Side-chain substitutions in a minibinder for a glyoxalase-family protein

The target was a glyoxalase/fosfomycin resistance/dioxygenase domain-containing protein.

Target sequence: MASVSTYLNFARNTEDAFNYYKSVFGGEFFGNGFMRFKDIPPAPGAPPLADGDKDLIMHVELRILNSHSLMGTDAPESMGFKVNFGNNQYINLQPDTRAETDKLFAALSSGGEVTMPLQEMFWGDYFGSCTDQFGVQWMFNCNQK

Starting minibinder sequence: ESLFERLSEKNKKKFLKKLDEIYKALVKESKENPEKPPAYFNRMSLILFYEINKLYKEDKEAQ

Folding the sequences together gives this model.
Amino acid sequence: MASVSTYLNFARNTEDAFNYYKSVFGGEFFGNGFMRFKDIPPAPGAPPLADGDKDLIMHVELRILNSHSLMGTDAPESMGFKVNFGNNQYINLQPDTRAETDKLFAALSSGGEVTMPLQEMFWGDYFGSCTDQFGVQWMFNCNQK
Amino acid sequence: ESLFERLSEKNKKKFLKKLDEIYKALVKESKENPEKPPAYFNRMSLILFYEINKLYKEDKEAQ
Repeated sequence: MASVSTYLNFARNTEDAFNYYKSVFGGEFFGNGFMRFKDIPPAPGAPPLADGDKDLIMHVELRILNSHSLMGTDAPESMGFKVNFGNNQYINLQPDTRAETDKLFAALSSGGEVTMPLQEMFWGDYFGSCTDQFGVQWMFNCNQK
Repeated sequence: ESLFERLSEKNKKKFLKKLDEIYKALVKESKENPEKPPAYFNRMSLILFYEINKLYKEDKEAQ
């Protein structure tokens, strides 16, 4: 079956981010939850895993809002990666009610930045946007009157 | 105890073979493309995650 998911990279804080998302959305982690780099043996010929990297998240998957998967992986500079946060992508949430929208917006914007306060827009929907404390951008569009 | 350590010995060997194949491919690609975007790492992480969960499920169904 065809599907879509959102794959997030963080330098080192995927565990904190996904525990936060679970507290906000509820839902369940897929499988046995977090898979860490220390949870698999080293590949033959690979350099040893740095002690500071052993507990980082190799993969996590959280199902939110009944049907969508958020996925995550730590991609630290110690492993040769650089995570960049742009302004060109948003995860769009369309809750059923303004009350639910207010709740999710307050939770996701907490510790982050409100980029547009929730308000009724010219097209009639209840809209807002924020960047959460982990740098992920969210927008909200609720069509309940 | 990690999910790898909980696999049967047969399925540990299968997982290690997959891991070796993926690592060798990544090393070869890294020499040709020295800048590594996170999506590169995500591909390996996703494949290994689903492989280990698949093998674990096979072991449980064989009980």

All structures and effects on binding described here came from computation rather than measurement.

The first candidate changed binder aspartate 20, which lay in the first helix against target Pro44, to glutamate. Following this substitution, the modelled complex was about equally stable. Glu20 still touched Pro44, and a longer side chain with the same charge apparently offered that loop nothing new. The starting design remained the parent sequence, the best so far and the basis for the next comparison.

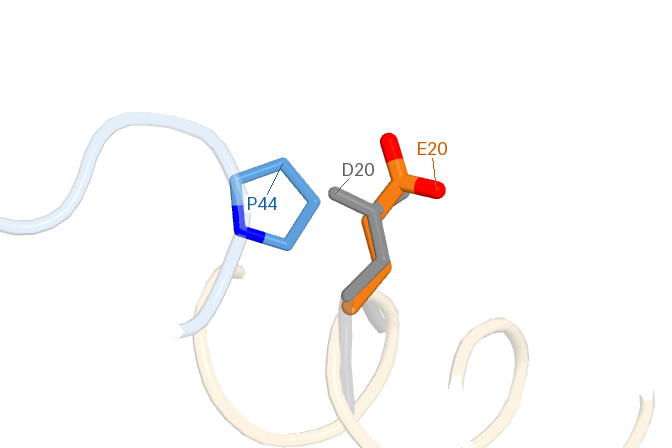
Aspartate 20 to glutamate beside target Pro44, with the old side chain in gray, the new one in orange and the target in blue. Throughout, dashed lines are the polar contacts of just the one model drawn; a bond that most other predictions lack is treated as absent in the text.

The second candidate changed leucine 3 to asparagine and phenylalanine 4 to lysine in the binder's N-terminal loop, where the old residues touched target Asn32 and Pro41, respectively. Together the changes greatly decreased predicted affinity, and they were discarded. The binder could no longer be placed reliably on the target. Loss of nonpolar packing was a plausible cause, although the two substitutions could not be judged separately.

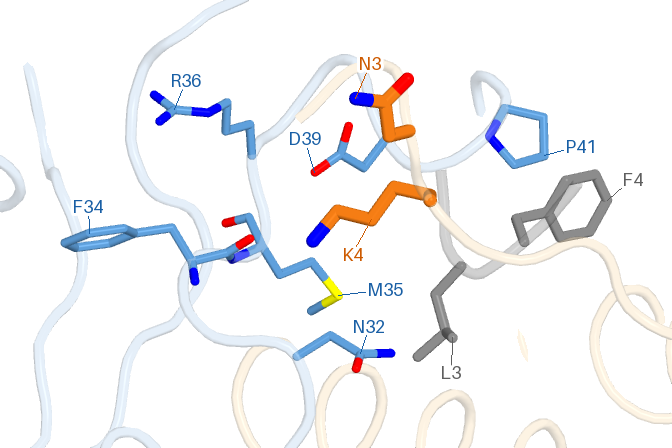
Leucine 3 to asparagine and phenylalanine 4 to lysine, laid onto the parent's pose near target Asn32, Met35, Asp39 and Pro41.

Binder asparagine 42, in the second helix, rested against target Tyr7 and formed a hydrogen bond with target Asn9. The third candidate changed it to aspartate. Introduced into the parent sequence, this produced a predicted loss in binding and was not kept. The resulting geometry was uncertain. Aspartate is nearly the same shape as asparagine, so the likely cost lay in losing a hydrogen bond donor or in bringing a negative charge against the target's strands.

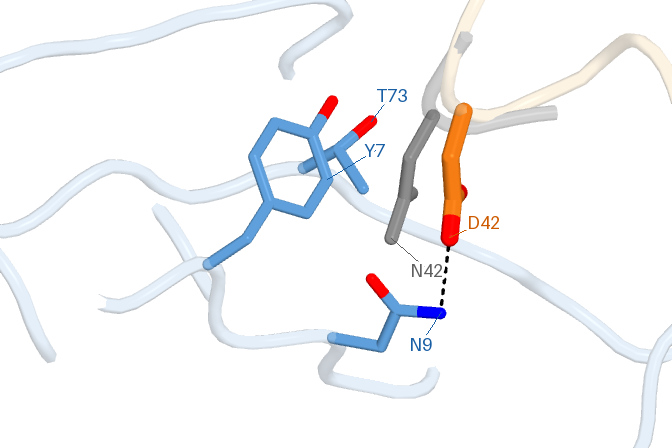
Asparagine 42 to aspartate, with target Tyr7, Asn9 and Thr73.

The fourth candidate changed the same asparagine 42 to tyrosine, along with phenylalanine 49 to asparagine. Binder Phe49, farther along the second helix, had contacted target Phe30, Met35 and His59. The computed verdict was that the pair destabilized binding, and the parent sequence stood. Neither new residue could be located with confidence. Removing an aromatic ring from a largely nonpolar patch could have contributed, as could disturbing the hydrogen bond to target Asn9.

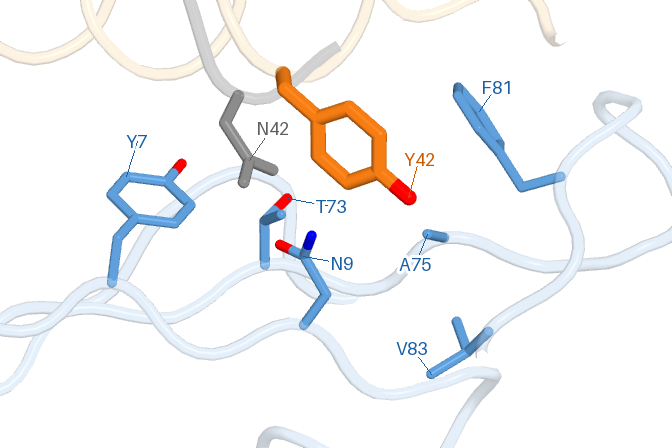
Asparagine 42 to tyrosine, with target Tyr7, Asn9, Thr73 and Phe81.

Next, phenylalanine 4 was changed to arginine and leucine 19 to isoleucine. Both binder residues had touched target Pro41, and Leu19, in the first helix, also reached target Ala43. This candidate was predicted to weaken binding greatly and was dropped. It gave no dependable bound arrangement. As in the second candidate, a charged side chain had replaced Phe4, which suggested that a ring against Pro41 mattered, though neither candidate tested that alone.

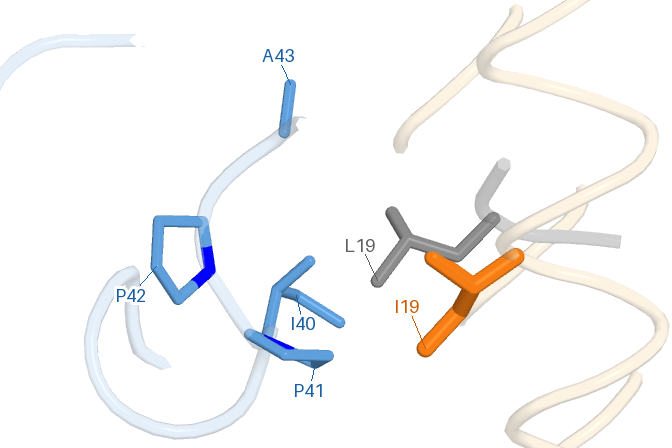
Leucine 19 to isoleucine, beside the target loop from Ile40 to Ala43.

The sixth candidate changed leucine 46 to arginine at a point where the binder's second helix met target Tyr7 and Met71. With this substitution, the modelled complex was more stable, and the candidate became the parent sequence. Arg46 kept both contacts and added target His59, while binder Leu3 gained a contact with target Asp39. The aliphatic stem of arginine probably stood in for leucine, with its greater length covering more of the strand surface.

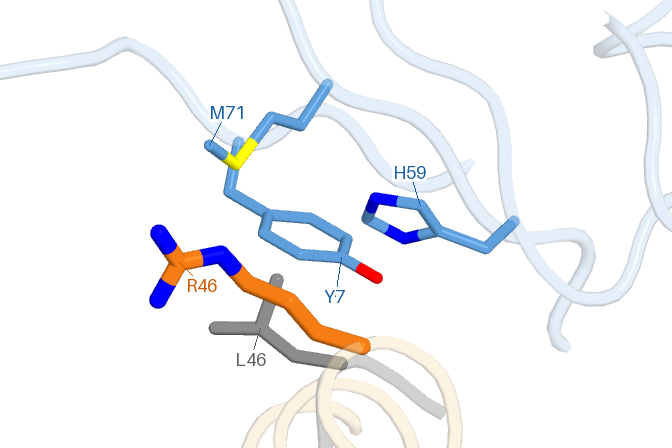
Leucine 46 to arginine, with target Tyr7, His59 and Met71.

The seventh candidate changed asparagine 42 to phenylalanine and asparagine 53 to leucine. In the new parent sequence, binder Asn42 bonded to target Asn9 and, through its own backbone, to target Tyr7. Binder Asn53, also in the second helix, formed hydrogen bonds with the side chain and backbone of target Asn32. The changes decreased predicted affinity and were not retained. Phe42 kept the backbone bond and lay against target Tyr7, Asn9, Thr73, Ala75 and Phe81, while Leu53 met target Phe30 and Gly31. However, the hydrogen bonds of both amides were gone, and binder Leu3 and Phe4 lost their hold on target Asp39, with Leu3 also leaving Met35. Broader packing apparently did not repay these losses.

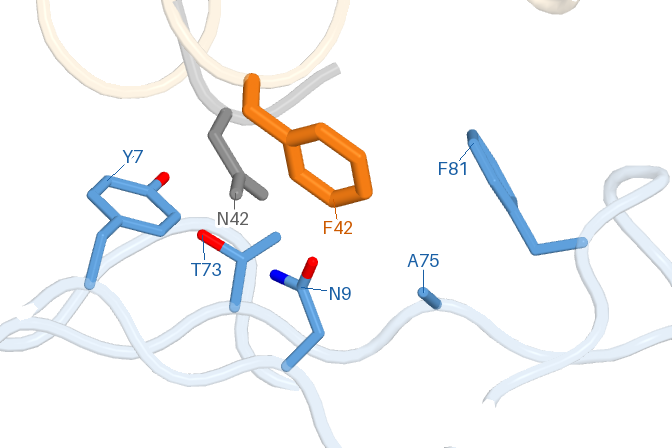
Asparagine 42 to phenylalanine, among target Tyr7, Asn9, Thr73, Ala75 and Phe81.

Binder leucine 16, a first-helix residue touching target Pro41, was then changed to phenylalanine. In the parent sequence, this produced essentially no net change in predicted binding, and it was not adopted. The ring reached target Pro44 as well as Pro41, but binder Leu3 lost contact with target Met35 and Asp39. The local gain may have been offset by the loss elsewhere.

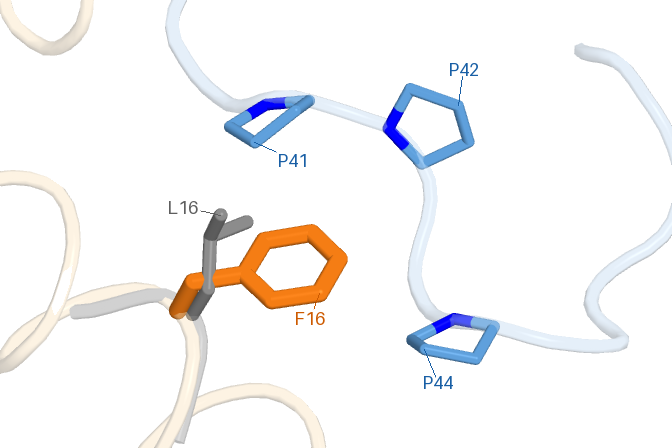
Leucine 16 to phenylalanine, with target Pro41, Pro42 and Pro44.

The ninth candidate changed leucine 3 to phenylalanine and asparagine 42 to alanine. Binder Leu3 had lain against target Asn32, Met35 and Asp39, and binder Asn42 had bonded to target Tyr7 and Asn9. The combination was computed to be destabilizing and was set aside. Phe3 kept Asn32 and Met35 but not Asp39, and Ala42 touched Tyr7 without either hydrogen bond. The backbone bond between binder Phe4 and target Asp39 also disappeared, as did the contact of binder Tyr56 with target Asn32. Every candidate lacking Asn42 had fared worse, consistent with a need for its amide, although only the aspartate candidate isolated the position.

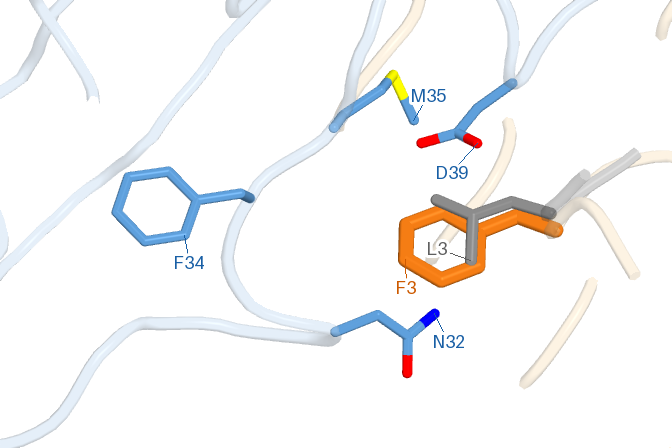
Leucine 3 to phenylalanine, with target Asn32, Phe34, Met35 and Asp39.

The tenth candidate changed binder proline 38, which touched target Phe81 near the start of the second helix, to histidine. This was predicted to leave binding about unchanged, so the parent sequence was kept. His38 contacted target Asn9, Phe81 and Val83 and formed a hydrogen bond with the backbone of target Lys82. Meanwhile, binder Leu16, Phe41 and Arg46 lost contact with target Pro41, Met79 and Tyr7, respectively. The interface seemed to have traded one set of interactions for another.

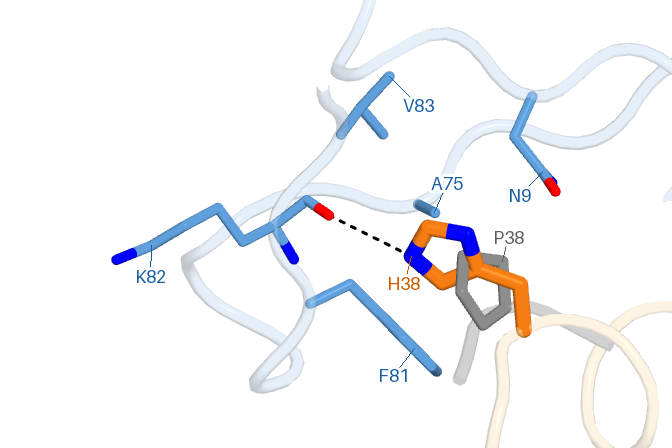
Proline 38 to histidine, with target Asn9, Phe81, Lys82 and Val83.

The neighboring binder residue, proline 37, only grazed target Phe81 and was next changed to tryptophan. Afterward, the modelled complex was about as stable as before, and the substitution was not carried forward. Trp37 spread over target Met79, Gly80 and Phe81, but binder Tyr23 parted from target Gly45, and binder Phe41 from target Thr73. Accommodating the large ring may have cost as much as it contributed.

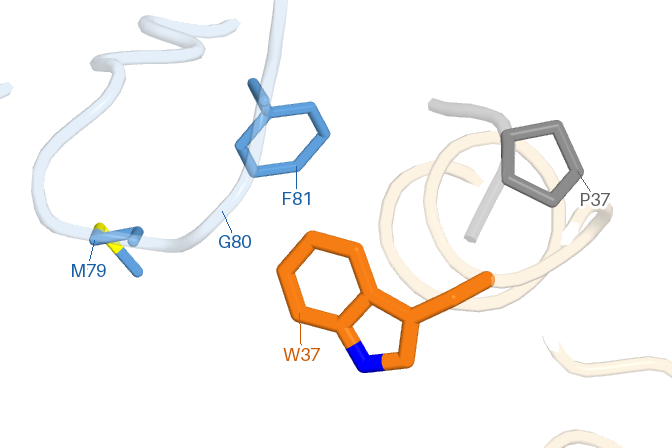
Proline 37 to tryptophan near target Met79, Gly80 and Phe81, with the old binder laid onto the new pose.

The twelfth candidate changed tyrosine 56, which lay late in the binder's second helix against target Asn32, to leucine. The change increased predicted affinity, and this candidate became the parent sequence. Leu56 made only glancing contact with Asn32. Binder Ile52 now met target Met35, while binder Leu16 left target Pro41. These contacts did not clearly explain the gain, though a smaller side chain may have let the helix settle more favorably.

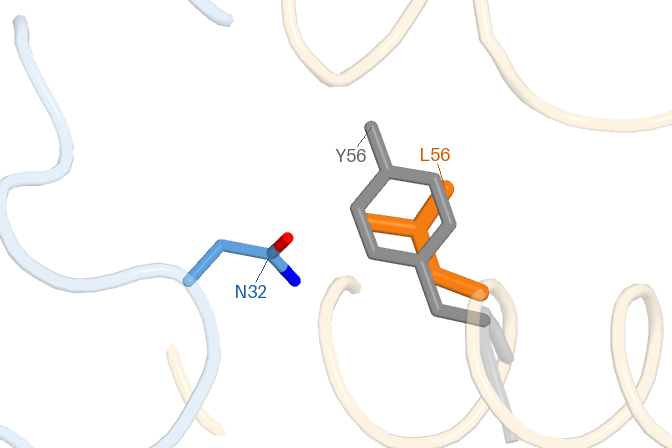
Tyrosine 56 to leucine, beside target Asn32.

The thirteenth candidate changed isoleucine 22 to alanine and proline 38 to leucine. Binder Ile22, in the first helix, had no persistent contact with the target, and binder Pro38 now touched target Asn9 and Ala75. Introduced together, the substitutions produced a predicted gain in binding, and both passed into the parent sequence. Ala22 likewise made no lasting contact, whereas Leu38 lay against target Asn9 and Phe81. Leucine against an aromatic ring was a plausible source of the gain, but an indirect effect of Ala22 on the binder's fold could not be excluded.

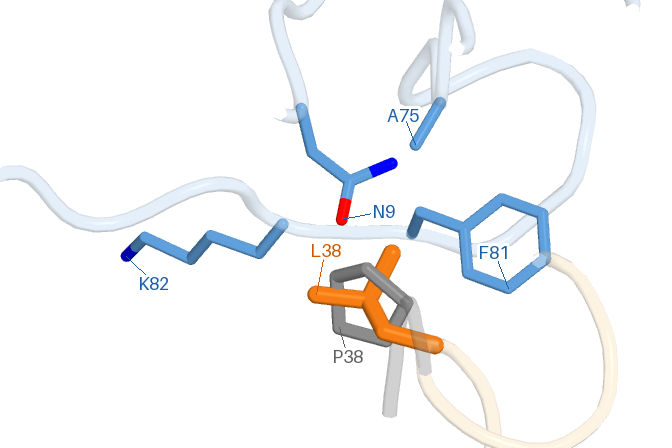
Proline 38 to leucine, with target Asn9, Ala75, Phe81 and Lys82.

In the next candidate, phenylalanine 41 was changed to leucine and arginine 46 to lysine, both in the second helix. Binder Phe41 had contacted target Phe37, Thr73 and Phe81, and binder Arg46 had contacted target Tyr7, His59 and Met71. The computed verdict was roughly neutral, and neither substitution was kept. Leu41 exchanged target Phe37 for Ala75, Lys46 preserved the arginine's contacts, and binder Ser45 gained a hydrogen bond to the backbone of target Met58. Each replacement probably retained the essential chemistry of its position, although opposing effects could have cancelled.

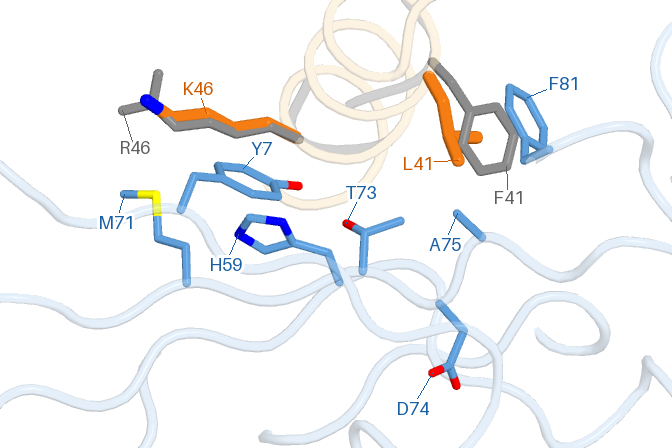
Phenylalanine 41 to leucine and arginine 46 to lysine, with target Tyr7, His59, Met71, Thr73, Ala75 and Phe81.

The fifteenth candidate changed serine 2 to threonine and leucine 19 to glutamine. Binder Ser2, in the N-terminal loop, had touched target Asp39, and binder Leu19 had touched target Pro41 and Ala43. The pair was predicted to leave binding much the same and was not adopted. Thr2 still met Asp39. Gln19 stayed against Ala43 and formed a hydrogen bond with the backbone of Pro41, which may have compensated for the packing lost there.

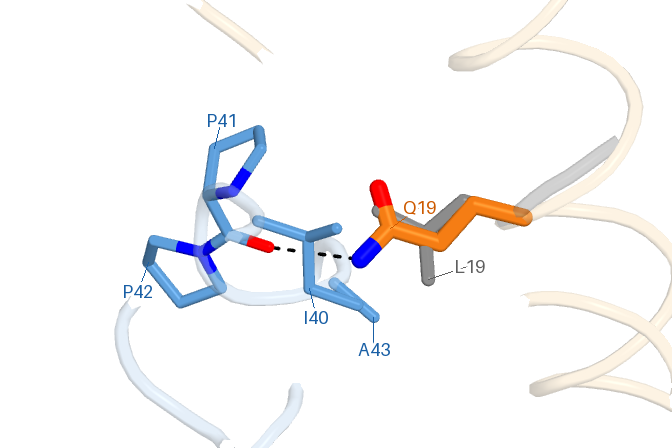
Leucine 19 to glutamine in the paired substitution, with target Ile40, Pro41, Pro42 and Ala43.

The sixteenth candidate changed leucine 19 to glutamine alone, at the same site against target Pro41 and Ala43. Following this substitution, the modelled complex was again about equally stable, and leucine was retained. Gln19 made the same contacts as before. An exposed backbone carbonyl in this proline-rich loop apparently allowed an amide to serve as well as a nonpolar side chain. The comparison also implied that Thr2 had made little difference.

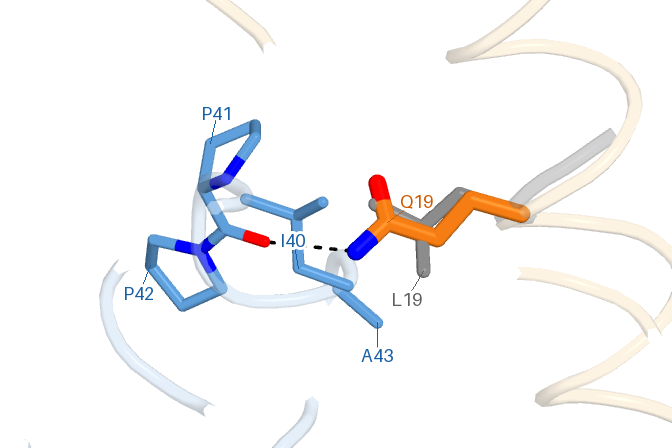
Leucine 19 to glutamine alone, beside the target loop from Ile40 to Ala43.

Binder serine 45, which rested on target Met58 from the middle of the second helix, was then changed to alanine. The change did not appreciably alter predicted affinity, and the parent sequence stood. Ala45 still touched Met58, although binder Leu48 lost that contact and binder Ile52 left target Met35. The serine made no hydrogen bond to the target in this parent sequence, which may explain why its hydroxyl was dispensable.

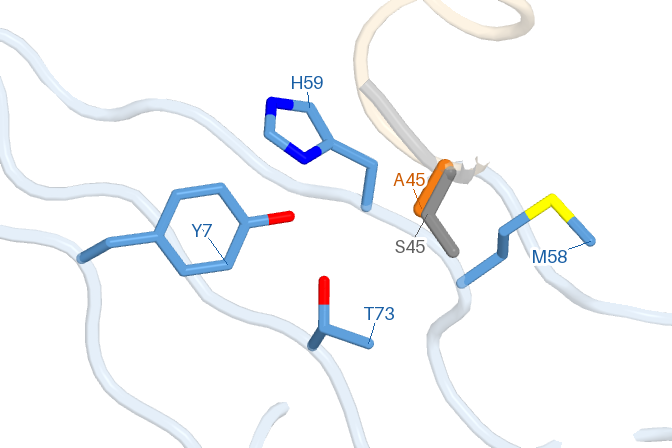
Serine 45 to alanine, with target Tyr7, Met58, His59 and Thr73.

The eighteenth candidate changed binder proline 37, which by then had no consistent contact with the target, to alanine. Placed in the parent sequence, it produced essentially no net change in predicted binding and was not kept. Ala37 merely brushed target Phe81. Since tryptophan had also made little difference, this position probably lay at the margin of the interface.

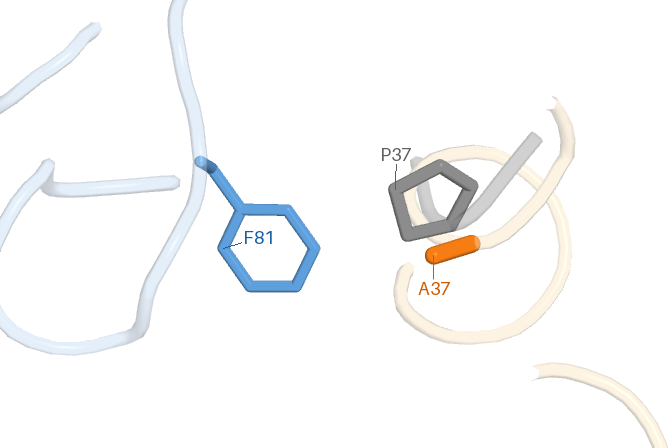
Proline 37 to alanine, near target Phe81.

The best design overall was the thirteenth candidate, which was predicted to bind far better than the starting sequence. It carried isoleucine 22 to alanine, proline 38 to leucine, leucine 46 to arginine and tyrosine 56 to leucine, and its interface was modelled with confidence.

Final sequence: ESLFERLSEKNKKKFLKKLDEAYKALVKESKENPEKPLAYFNRMSRILFYEINKLLKEDKEAQ

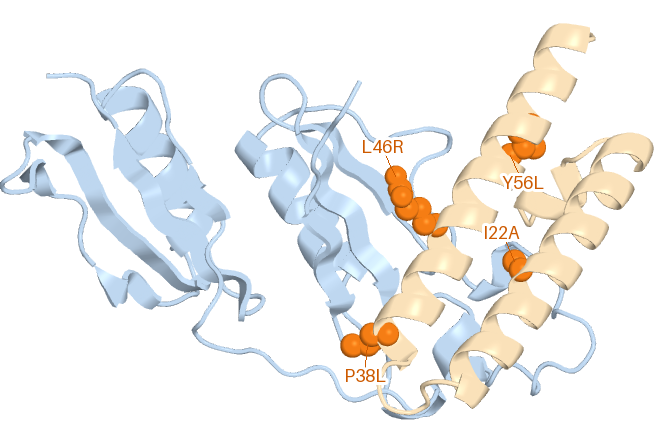
The whole final complex, with the target in pale blue, the binder in pale orange and the side chains that differ from the start as orange spheres.

The predictions favored a binder whose second helix met the target's strands and adjoining loops with a mixture of polar and nonpolar groups. Position 42 was best served by asparagine, bonded to target Asn9. Position 46 favored a long, positively charged side chain across target Tyr7, His59 and Met71: arginine surpassed leucine, and lysine appeared comparable in a paired substitution. Around these, binder Leu38 and Phe41 supplied nonpolar surface for target Phe81, and binder Phe49 did so for target Phe30, Met35 and His59. Binder Tyr50, which was never varied, bonded to target Glu61, and binder Asn53 to target Asn32. Leucine was preferred to tyrosine at position 56, while Leu38 was favored in combination with Ala22.

Along the target's stretch from Asp39 to Ala46, the predictions favored keeping the nonpolar binder pair Leu3 and Phe4, with Phe15, Leu19 and Tyr23 of the first helix lining the proline-rich loop. Binder position 19 accepted glutamine, and positions 16, 20, 37 and 45 tolerated the replacements tried. The changes to avoid were replacing Asn42, putting polar or charged residues at positions 3 and 4, and giving up the ring of Phe49 or the amide of Asn53, although all but the first rested solely on paired substitutions. Larger rings at positions 16, 37 and 38 brought no predicted benefit, and in each case the contacts they added came with losses elsewhere.